# An antibody Fv against a bacterial DapH/DapD/GlmU-related protein

The target is a bacterial DapH/DapD/GlmU-related protein, or possibly one domain of it. The site combines loops with short strands and lies mostly toward the C-terminal end.

Target sequence: MFIAPNVVLTTAGHPVEPGPRVVGWEFARPITLGDNVWLGAGVLVMPGVTIGAGTTIGAGSVVTRDIPAGVVAVGNPCRVLRSI

Starting Fv: VH: EVQLLESGGGLVQPGGSLRLSCAASGFTFSDYHMSWVRQAPGKGLEWVSAIYPNPDNTYYADSVKGRFTISRDNSKNTLYLQMNSLRAEDTAVYYCARENVLLWMALDLWGRGTLVTVSS VL: QSVLTQPPSVSAAPGQKVTISCSGSSSNIAGKAISWYQQLPGTAPKLLIYDDDERPSGIPDRFSGSKSGTSATLGITGLQTGDEADYYCGTYQASTARYVFGGGTKLTVL

Predicted starting complex, target first:
């Protein structure tokens, strides 16, 4: 597993809906990284995301959803480019 | 056209072996994840196994791990499932399916299925 | 227990709307891409919906998908007798690289 500089793994958040947010609801959801994952510099991973084993996340990506194993994914929001 | 065609199903005794094949045409087979999905008579769908474009990357359901081996020959556009130590509960129609990484691993192409019957 | 839970059956009259639910055993169905599959009697499954709400080419817009919280929903409007089929939700589990299906829902058009 390789994690480049300035990677942020965020496990806490608030609902996007105004009602629950106004009354102070918040949550914490674990992030799971598979074996041999490579996170590029400045990657941000959102709460509750699983990144499958052997996957590479391109620098500066914002990972808002689970990413399959064995792929290259990039962008904001992060999307699969191809299989490795 | 874009197609998957399974073959190799049949009647086999418990403890026996069978090899399924799936011929792919109309797309670049070597670029895709491939999988086997089975359906016992009157039951739902059960994912069995998948193989990546790199054929060393293979994955199995717990119900078949150690007994089944998925493989592919990219030069022949063919997917295989070697099934050993067969049990009555392996009786099912076996579908070949294509997993599409650009569709978030959805199974976007299915074969017609081939029936495997395991009975004494 | 199945990771994805569906009602065993639903029914509605021709021309009506029906919904089929798919719920997870945990709150993590959010952030996953849910697909829906149609299996007409005696045929192979066919992809209806991927990525929660996207239709592949050739699927009419009377089929729709949505997801909220721990549940995904397939909606079918303008029901036709040819829509009688089994419907399965499915999702990829990134942690294990395995695919899972819901138990299936039999749709009867009465």
């Amino acid at each position: 597993m390789f994690i480049a500089p300035n990677v942020v793994l965020t496990t806490a958040g608030h609902p996007v809906e105004p009602g629950p947010r106004v009354v102070g609801w918040e949550f914490a959801r674990p992030i799971t990284l598979g074996d041999n994952v490579w996170l590029g510099a400045g990657v941000l991973v959102m709460p509750g995301v699983t990144i499958g084993a052997g996957t590479t996340i391109g620098a500066g990506s914002v990972v808002t959803r689970d990413i399959p194993a064995g792929v290259v994914a990039v962008g904001n929001p992060c999307r699969v480019l191809r299989s490795i | 056209e874009v197609q998957l065609l399974e073959s190799g199903g049949g009647l086999v005794q418990p403890g026996g072996s069978l090899r399924l094949s799936c011929a792919a045409s109309g797309f670049t087979f070597s670029d895709y994840h491939m999988s086997w999905v089975r359906q016992a008579p009157g039951k739902g769908l059960e994912w069995v196994s998948a193989i990546y474009p790199n054929p060393d990357n293979t994955y199995y359901a717990d119900s078949v791990k150690g007994r089944f081996t998925i493989s592919r020959d990219n030069s022949k556009n063919t997917l295989y499932l070697q099934m050993n130590s067969l049990r009555a509960e392996d009786t099912a129609v076996y579908y070949c399916a294509r997993e599409n990484v650009l569709l978030w691993m959805a199974l976007d192409l299915w074969g017609r299925g081939t029936l495997v019957t395991v009975s004494s | 227990q199945s990771v994805l839970t569906q009602p065993p059956s639903v029914s509605a009259a021709p021309g009506q709307k029906v919904t089929i639910s798919c719920s997870g055993s945990s709150s993590n169905i959010a952030g996953k891409a849910i697909s829906w599959y149609q299996q007409l009697p005696g045929t192979a499954p066919k992809l209806l919906i991927y990525d929660d709400d996207e239709r592949p080419s050739g699927i009419p817009d009377r089929f729709s998908g949505s997801k909220s919280g721990t549940s995904a929903t397939l909606g079918i409007t303008g029901l036709q007798t040819g829509d009688e089929a089994d419907y399965y939700c499915g999702t990829y589990q990134a942690s294990t690289a395995r695919y899972v299906f819901g138990g299936g829902t039999k749709l009867t058009v009465l």

All structures and outcomes here are computed rather than measured, with each mutation's effect inferred from a predicted complex. H: and L: mark the binder's heavy and light chains, and residues without a prefix belong to the target. Numbering is sequential along each chain, not by an antibody scheme. Each candidate is one mutation of the running best, initially the starting Fv.

## CDR-H3 and CDR-L1

The first candidate takes M to G at position H:105, in CDR-H3. Predicted binding is far worse than that of the running best. The methionine packs on P68, while the glycine version has no reliable docked structure. Losing that nonpolar contact, loosening the loop, or both could be responsible.

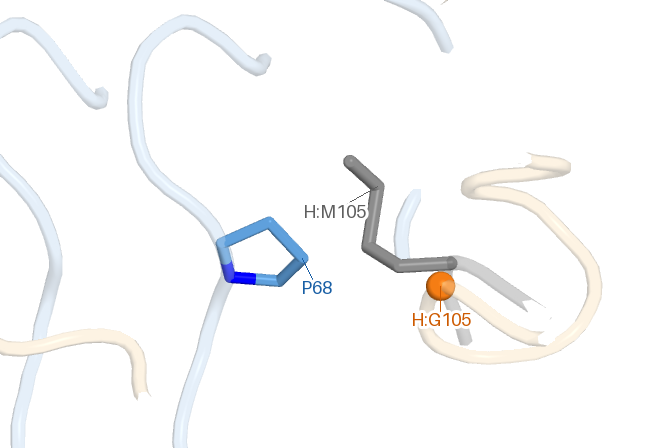
M to G at H:105 beside P68, with the old side chain in gray, the new in orange and target residues in blue. Only one of the repeated predictions is pictured each time, with dashes for its possible hydrogen bonds; some don't hold up in repeat predictions, and the text doesn't count them.

Changing A to S at position L:30, in CDR-L1, may leave the binder about as potent as the running best. Both side chains only graze R29, so the added hydroxyl seems to find little to do.

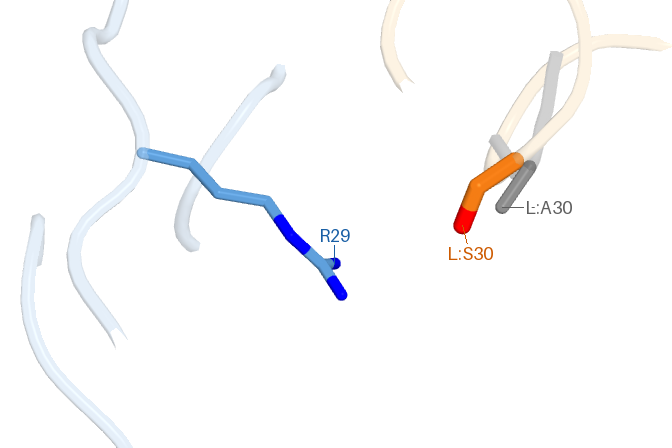
A to S at L:30, with target R29.

## CDR-L3 and the surface around T50 and P68

Per the model, A to N at position L:94 probably lowers affinity sharply. Alanine rests its methyl group on T50, but with asparagine the Fv cannot be placed with confidence. A larger, polar group may be hard to fit here.

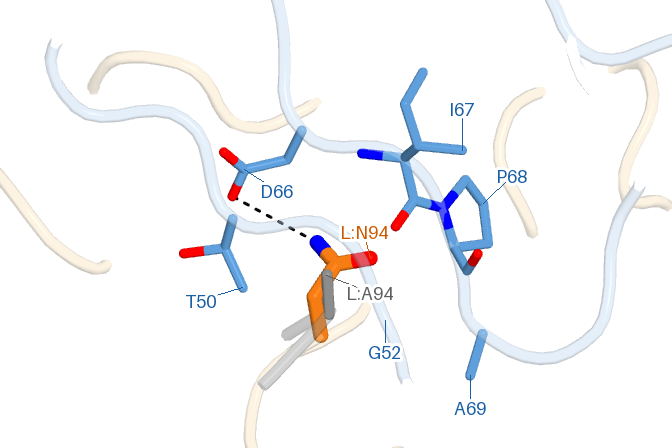
A to N at L:94, with target T50, G52 and D66 through A69.

The short version for S to N at position L:95: likely no change in binding. Either residue makes only glancing contact with T50, which suggests more freedom than at L:94.

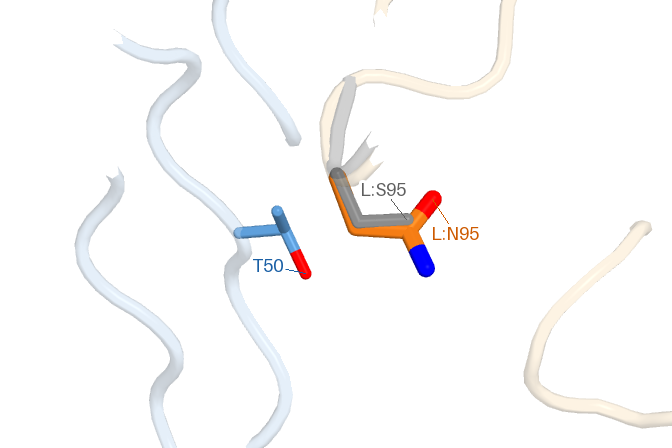
S to N at L:95, with target T50.

The predicted effect of A to Y at position L:94 is reduced engagement relative to the running best. The ring keeps the T50 contact and also packs on D66, I67 and P68. Touching more of the target does not pay, perhaps because the bulk disturbs the fit of neighboring residues.

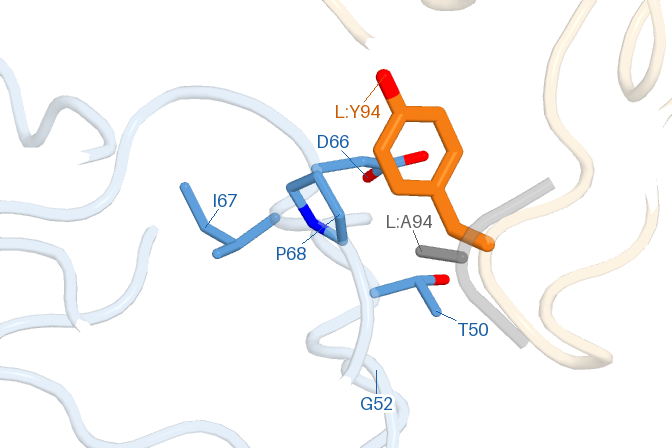
A to Y at L:94, with target T50, G52 and D66 through P68.

After Y to L at position L:92, modelled binding is on par with the running best. Leucine still packs on P68 but cannot make tyrosine's hydrogen bond to the A69 backbone, and L:A94 picks up contact with D66. The bond appears dispensable, or else the new packing offsets its loss.

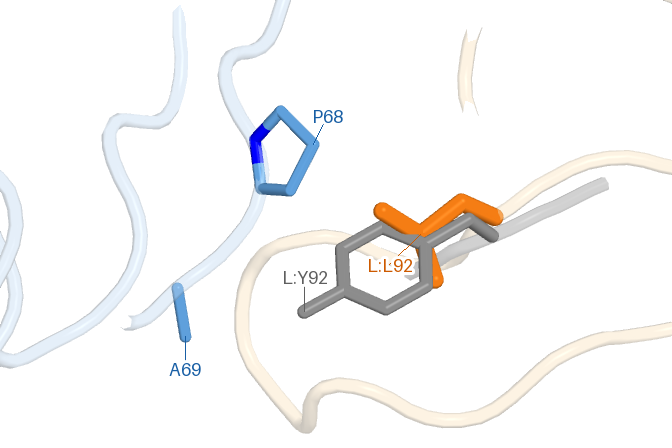
Y to L at L:92, with target P68 and A69.

Mutating S to L at position L:95 is expected to leave potency about the same. Where serine skims T50, leucine packs on both T32 and T50. This extra nonpolar contact apparently counts for little.

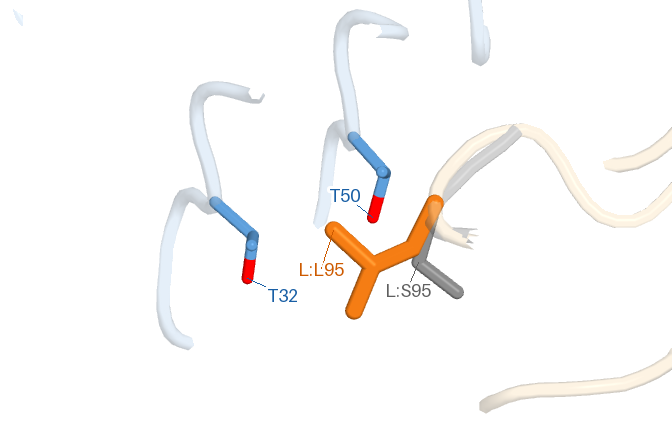
S to L at L:95, with target T32 and T50.

## CDR-L1 and CDR-L2 near R65 and D66

Per the model, G to Y at position L:31, in CDR-L1, probably does not alter affinity. Glycine's backbone hydrogen bond to the D66 backbone survives, while tyrosine adds a hydrogen bond to R29 and packing on R29 and G48. There is evidently room for a large side chain, though these contacts bring no clear benefit.

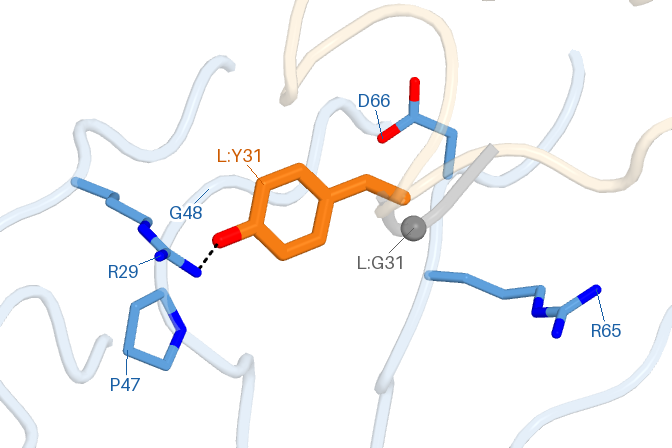
G to Y at L:31, with target R29, P47, G48, R65 and D66.

The short version for D to Y at position L:51, in CDR-L2: likely similar binding. A salt bridge with R65 gives way to packing on the same arginine, and L:K32 gains a backbone hydrogen bond to it. Aromatic rings often sit well against arginine, so this may be an even trade.

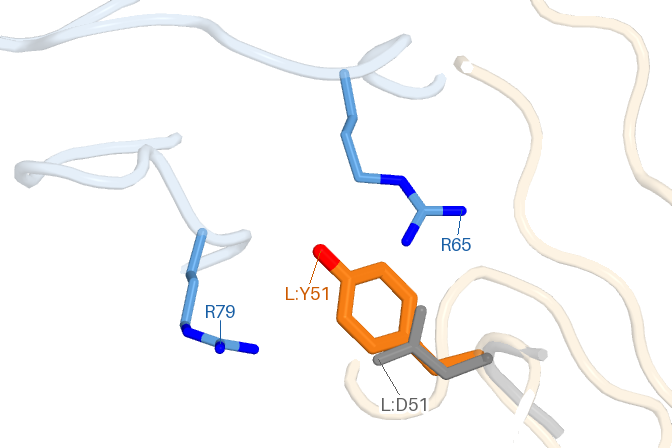
D to Y at L:51, with target R65 and R79.

## CDR-H2 at the C-terminus

With N to S at position H:54, computed engagement is comparable to the running best. Both small polar residues barely reach I84. H:V101 gains packing on R82, to no evident effect.

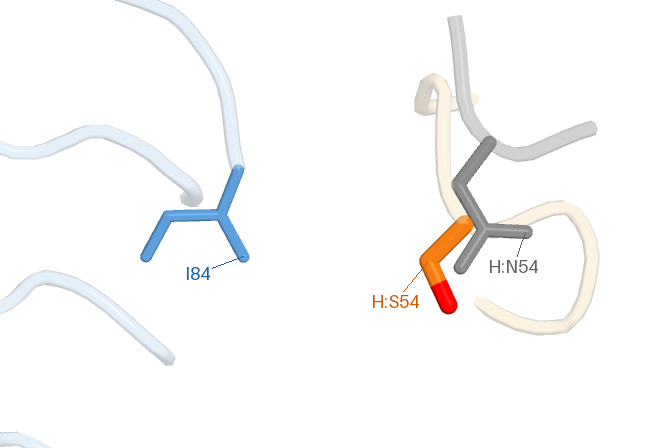
N to S at H:54, with target I84.

## The light-chain loops from R29 to A69

After G to D at position L:31, predicted binding matches that of the running best. Aspartate keeps the backbone bond to D66 and forms a salt bridge with R29, while L:K32 gains a backbone hydrogen bond to R65. The new negative charge also lies close to D66, so attraction and repulsion may cancel.

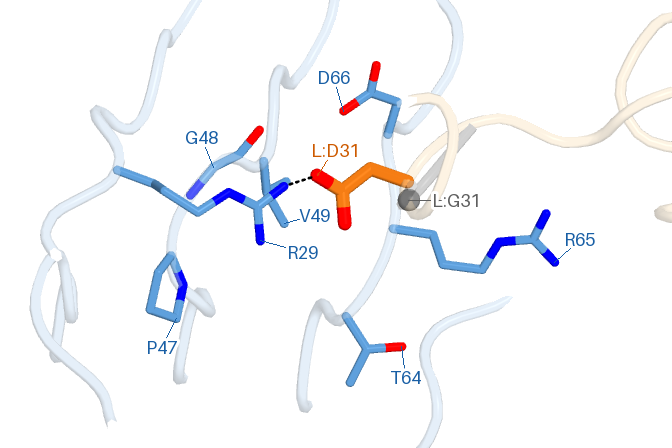
G to D at L:31, with target R29, P47 through V49 and T64 through D66.

Changing A to Q at position L:94 may render the binder far less potent. Alanine's fit against T50 is replaced by a complex too uncertain to interpret. Like asparagine, glutamine may need more room than this spot offers.

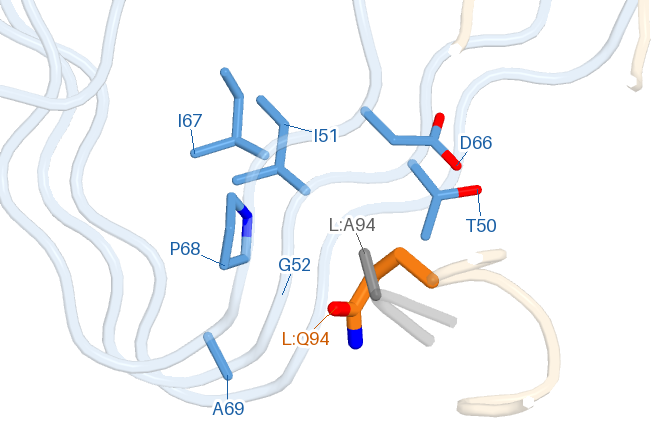
A to Q at L:94, with target T50 through G52 and D66 through A69.

Per the model, D to F at position L:52, in CDR-L2, probably boosts affinity. Aspartate only brushes R65, and phenylalanine makes no lasting contact with the target, so the contacts do not explain the gain. An indirect effect on the loop is possible. This candidate becomes the running best.

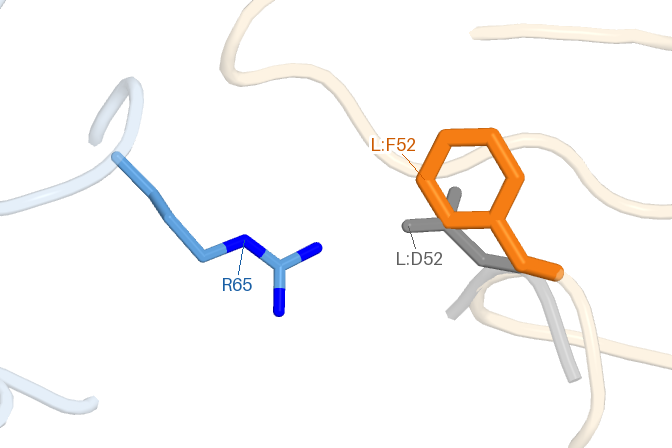
D to F at L:52, with target R65.

The short version for A to L at position L:94: likely much worse binding. In the running best, alanine packs on T50 and D66, whereas leucine yields no dependable pose. Since polar and nonpolar replacements both lose ground, limited space is the simplest inference, although it does not explain why bulky tyrosine does the least damage.

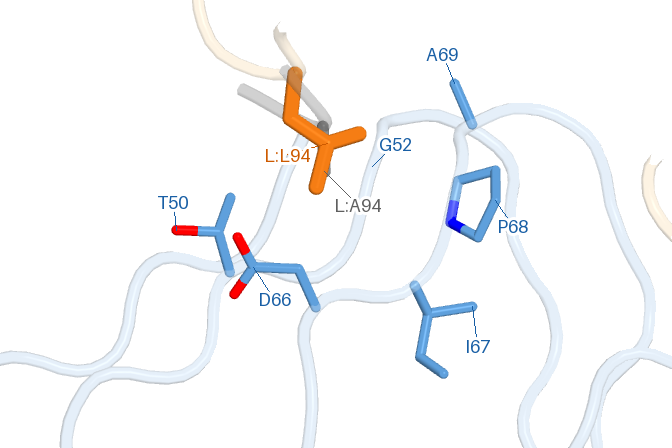
A to L at L:94, with target T50, G52 and D66 through A69.

The predicted effect of G to R at position L:31 is improved engagement relative to the running best. Arginine retains the backbone bond to D66, packs on G48 and V49, and hydrogen-bonds to the P47 backbone. H:W104 also gains packing on I67 and P68.

The gain comes despite a like charge on nearby R29. Tyrosine and aspartate both bond to R29 without benefit, so arginine's advantage may lie in reaching the backbone of the loop from P47 to V49. The mutation joins L:F52 in the running best.

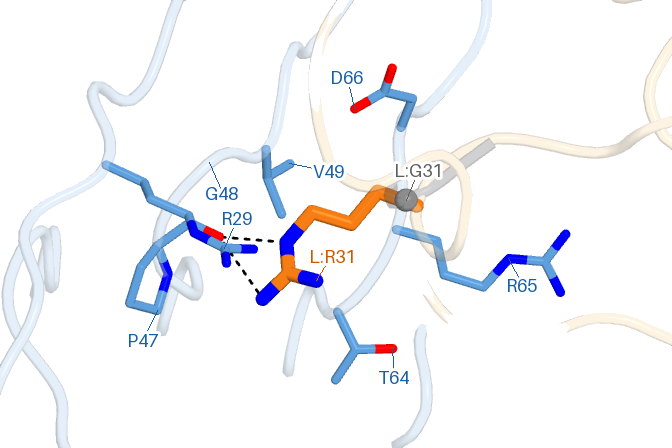
G to R at L:31, with target R29, P47 through V49 and T64 through D66.

## CDR-H2 beside A69 and G70

After Y to L at position H:52, modelled binding is better than that of the running best. Tyrosine hydrogen-bonds to the A69 backbone and packs on A69 and G70, but leucine hardly touches either. H:W104 also loses its packing on P68. These losses cannot account for the gain, though a smaller side chain might let the Fv settle more easily. H:L52 is carried forward with L:F52 and L:R31.

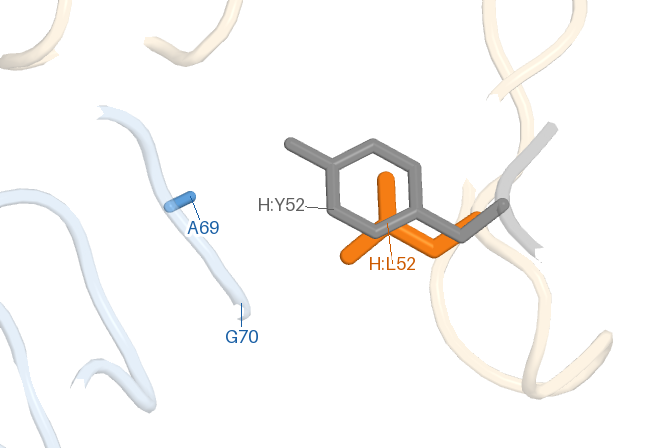
Y to L at H:52, with target A69 and G70.

## CDR-L3 and CDR-L1 near T50 and R65

Mutating S to H at position L:95 is predicted to leave the binder as potent as the running best. Serine grazes T50, and histidine grazes both T32 and T50. With asparagine and leucine also neutral, this looks like a tolerant edge position.

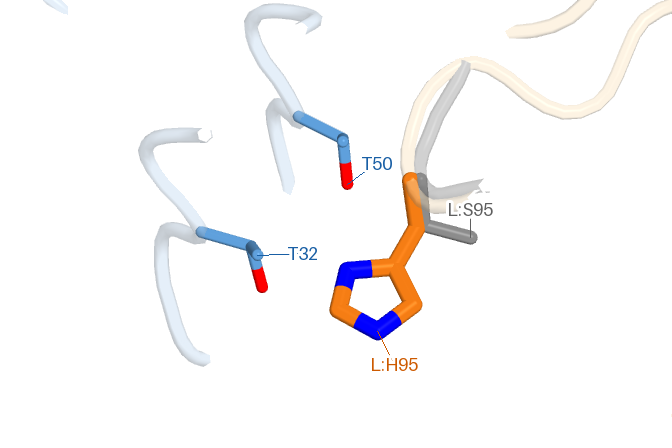
S to H at L:95, with target T32 and T50.

Per the model, A to R at position L:33, in CDR-L1, probably lowers affinity. Alanine scarcely meets R65, whereas arginine packs against it, bringing like charges together, and hydrogen-bonds to the D66 backbone. H:W104 loses contact with R65 and I67 and gains it with V80. Repulsion and this altered tryptophan packing plausibly outweigh the new bond, and the mutation is dropped.

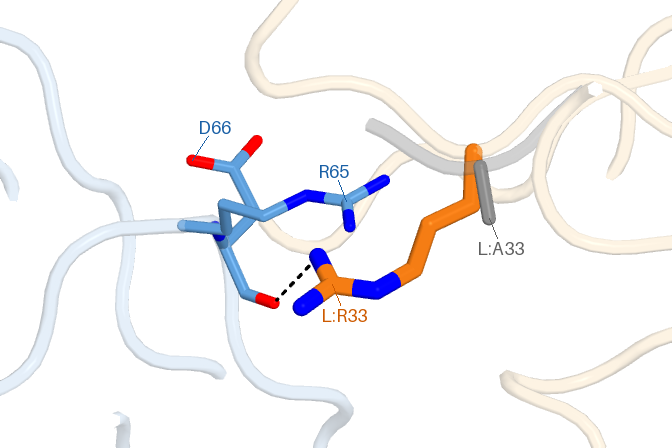
A to R at L:33, with target R65 and D66.

## What this target wants from a binder

The overall best carries D to F at position L:52, G to R at position L:31 and Y to L at position H:52. It has a confidently modelled interface and is predicted to bind far better than the starting Fv.

Final Fv: VH: EVQLLESGGGLVQPGGSLRLSCAASGFTFSDYHMSWVRQAPGKGLEWVSAILPNPDNTYYADSVKGRFTISRDNSKNTLYLQMNSLRAEDTAVYYCARENVLLWMALDLWGRGTLVTVSS VL: QSVLTQPPSVSAAPGQKVTISCSGSSSNIARKAISWYQQLPGTAPKLLIYDFDERPSGIPDRFSGSKSGTSATLGITGLQTGDEADYYCGTYQASTARYVFGGGTKLTVL

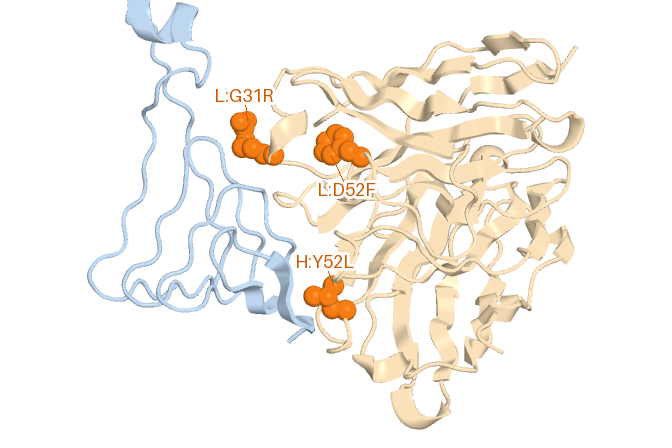
The whole final complex, with the target in pale blue, the binder in pale orange and side chains that differ from the start as orange spheres.

The predictions favor nonpolar cover for P68, from H:M105 and from tyrosine or leucine at L:92, and a small alanine at L:94 against T50. At L:31 they favor arginine, whose side chain in the final model packs on G48 and V49 and bonds to the backbone of G48 rather than P47. Its own backbone still pairs with D66. R65 accepts either aspartate or tyrosine at L:51. Phenylalanine at L:52 and leucine at H:52 are preferred for reasons the contacts leave open.

Other residues carry the modelled interface but are untested. H:V101 packs on V71, V80 and R82, and H:W104 on R65, I67 and R79. H:H33 and H:P53 meet S83, and L:K32 forms a salt bridge with D66.

The substitutions tried at L:30, L:95 and H:54 make little difference. The predictions argue against enlarging L:94, cutting H:105 back to glycine, or crowding R65 with an arginine at L:33, and they do not reward extra contacts for their own sake.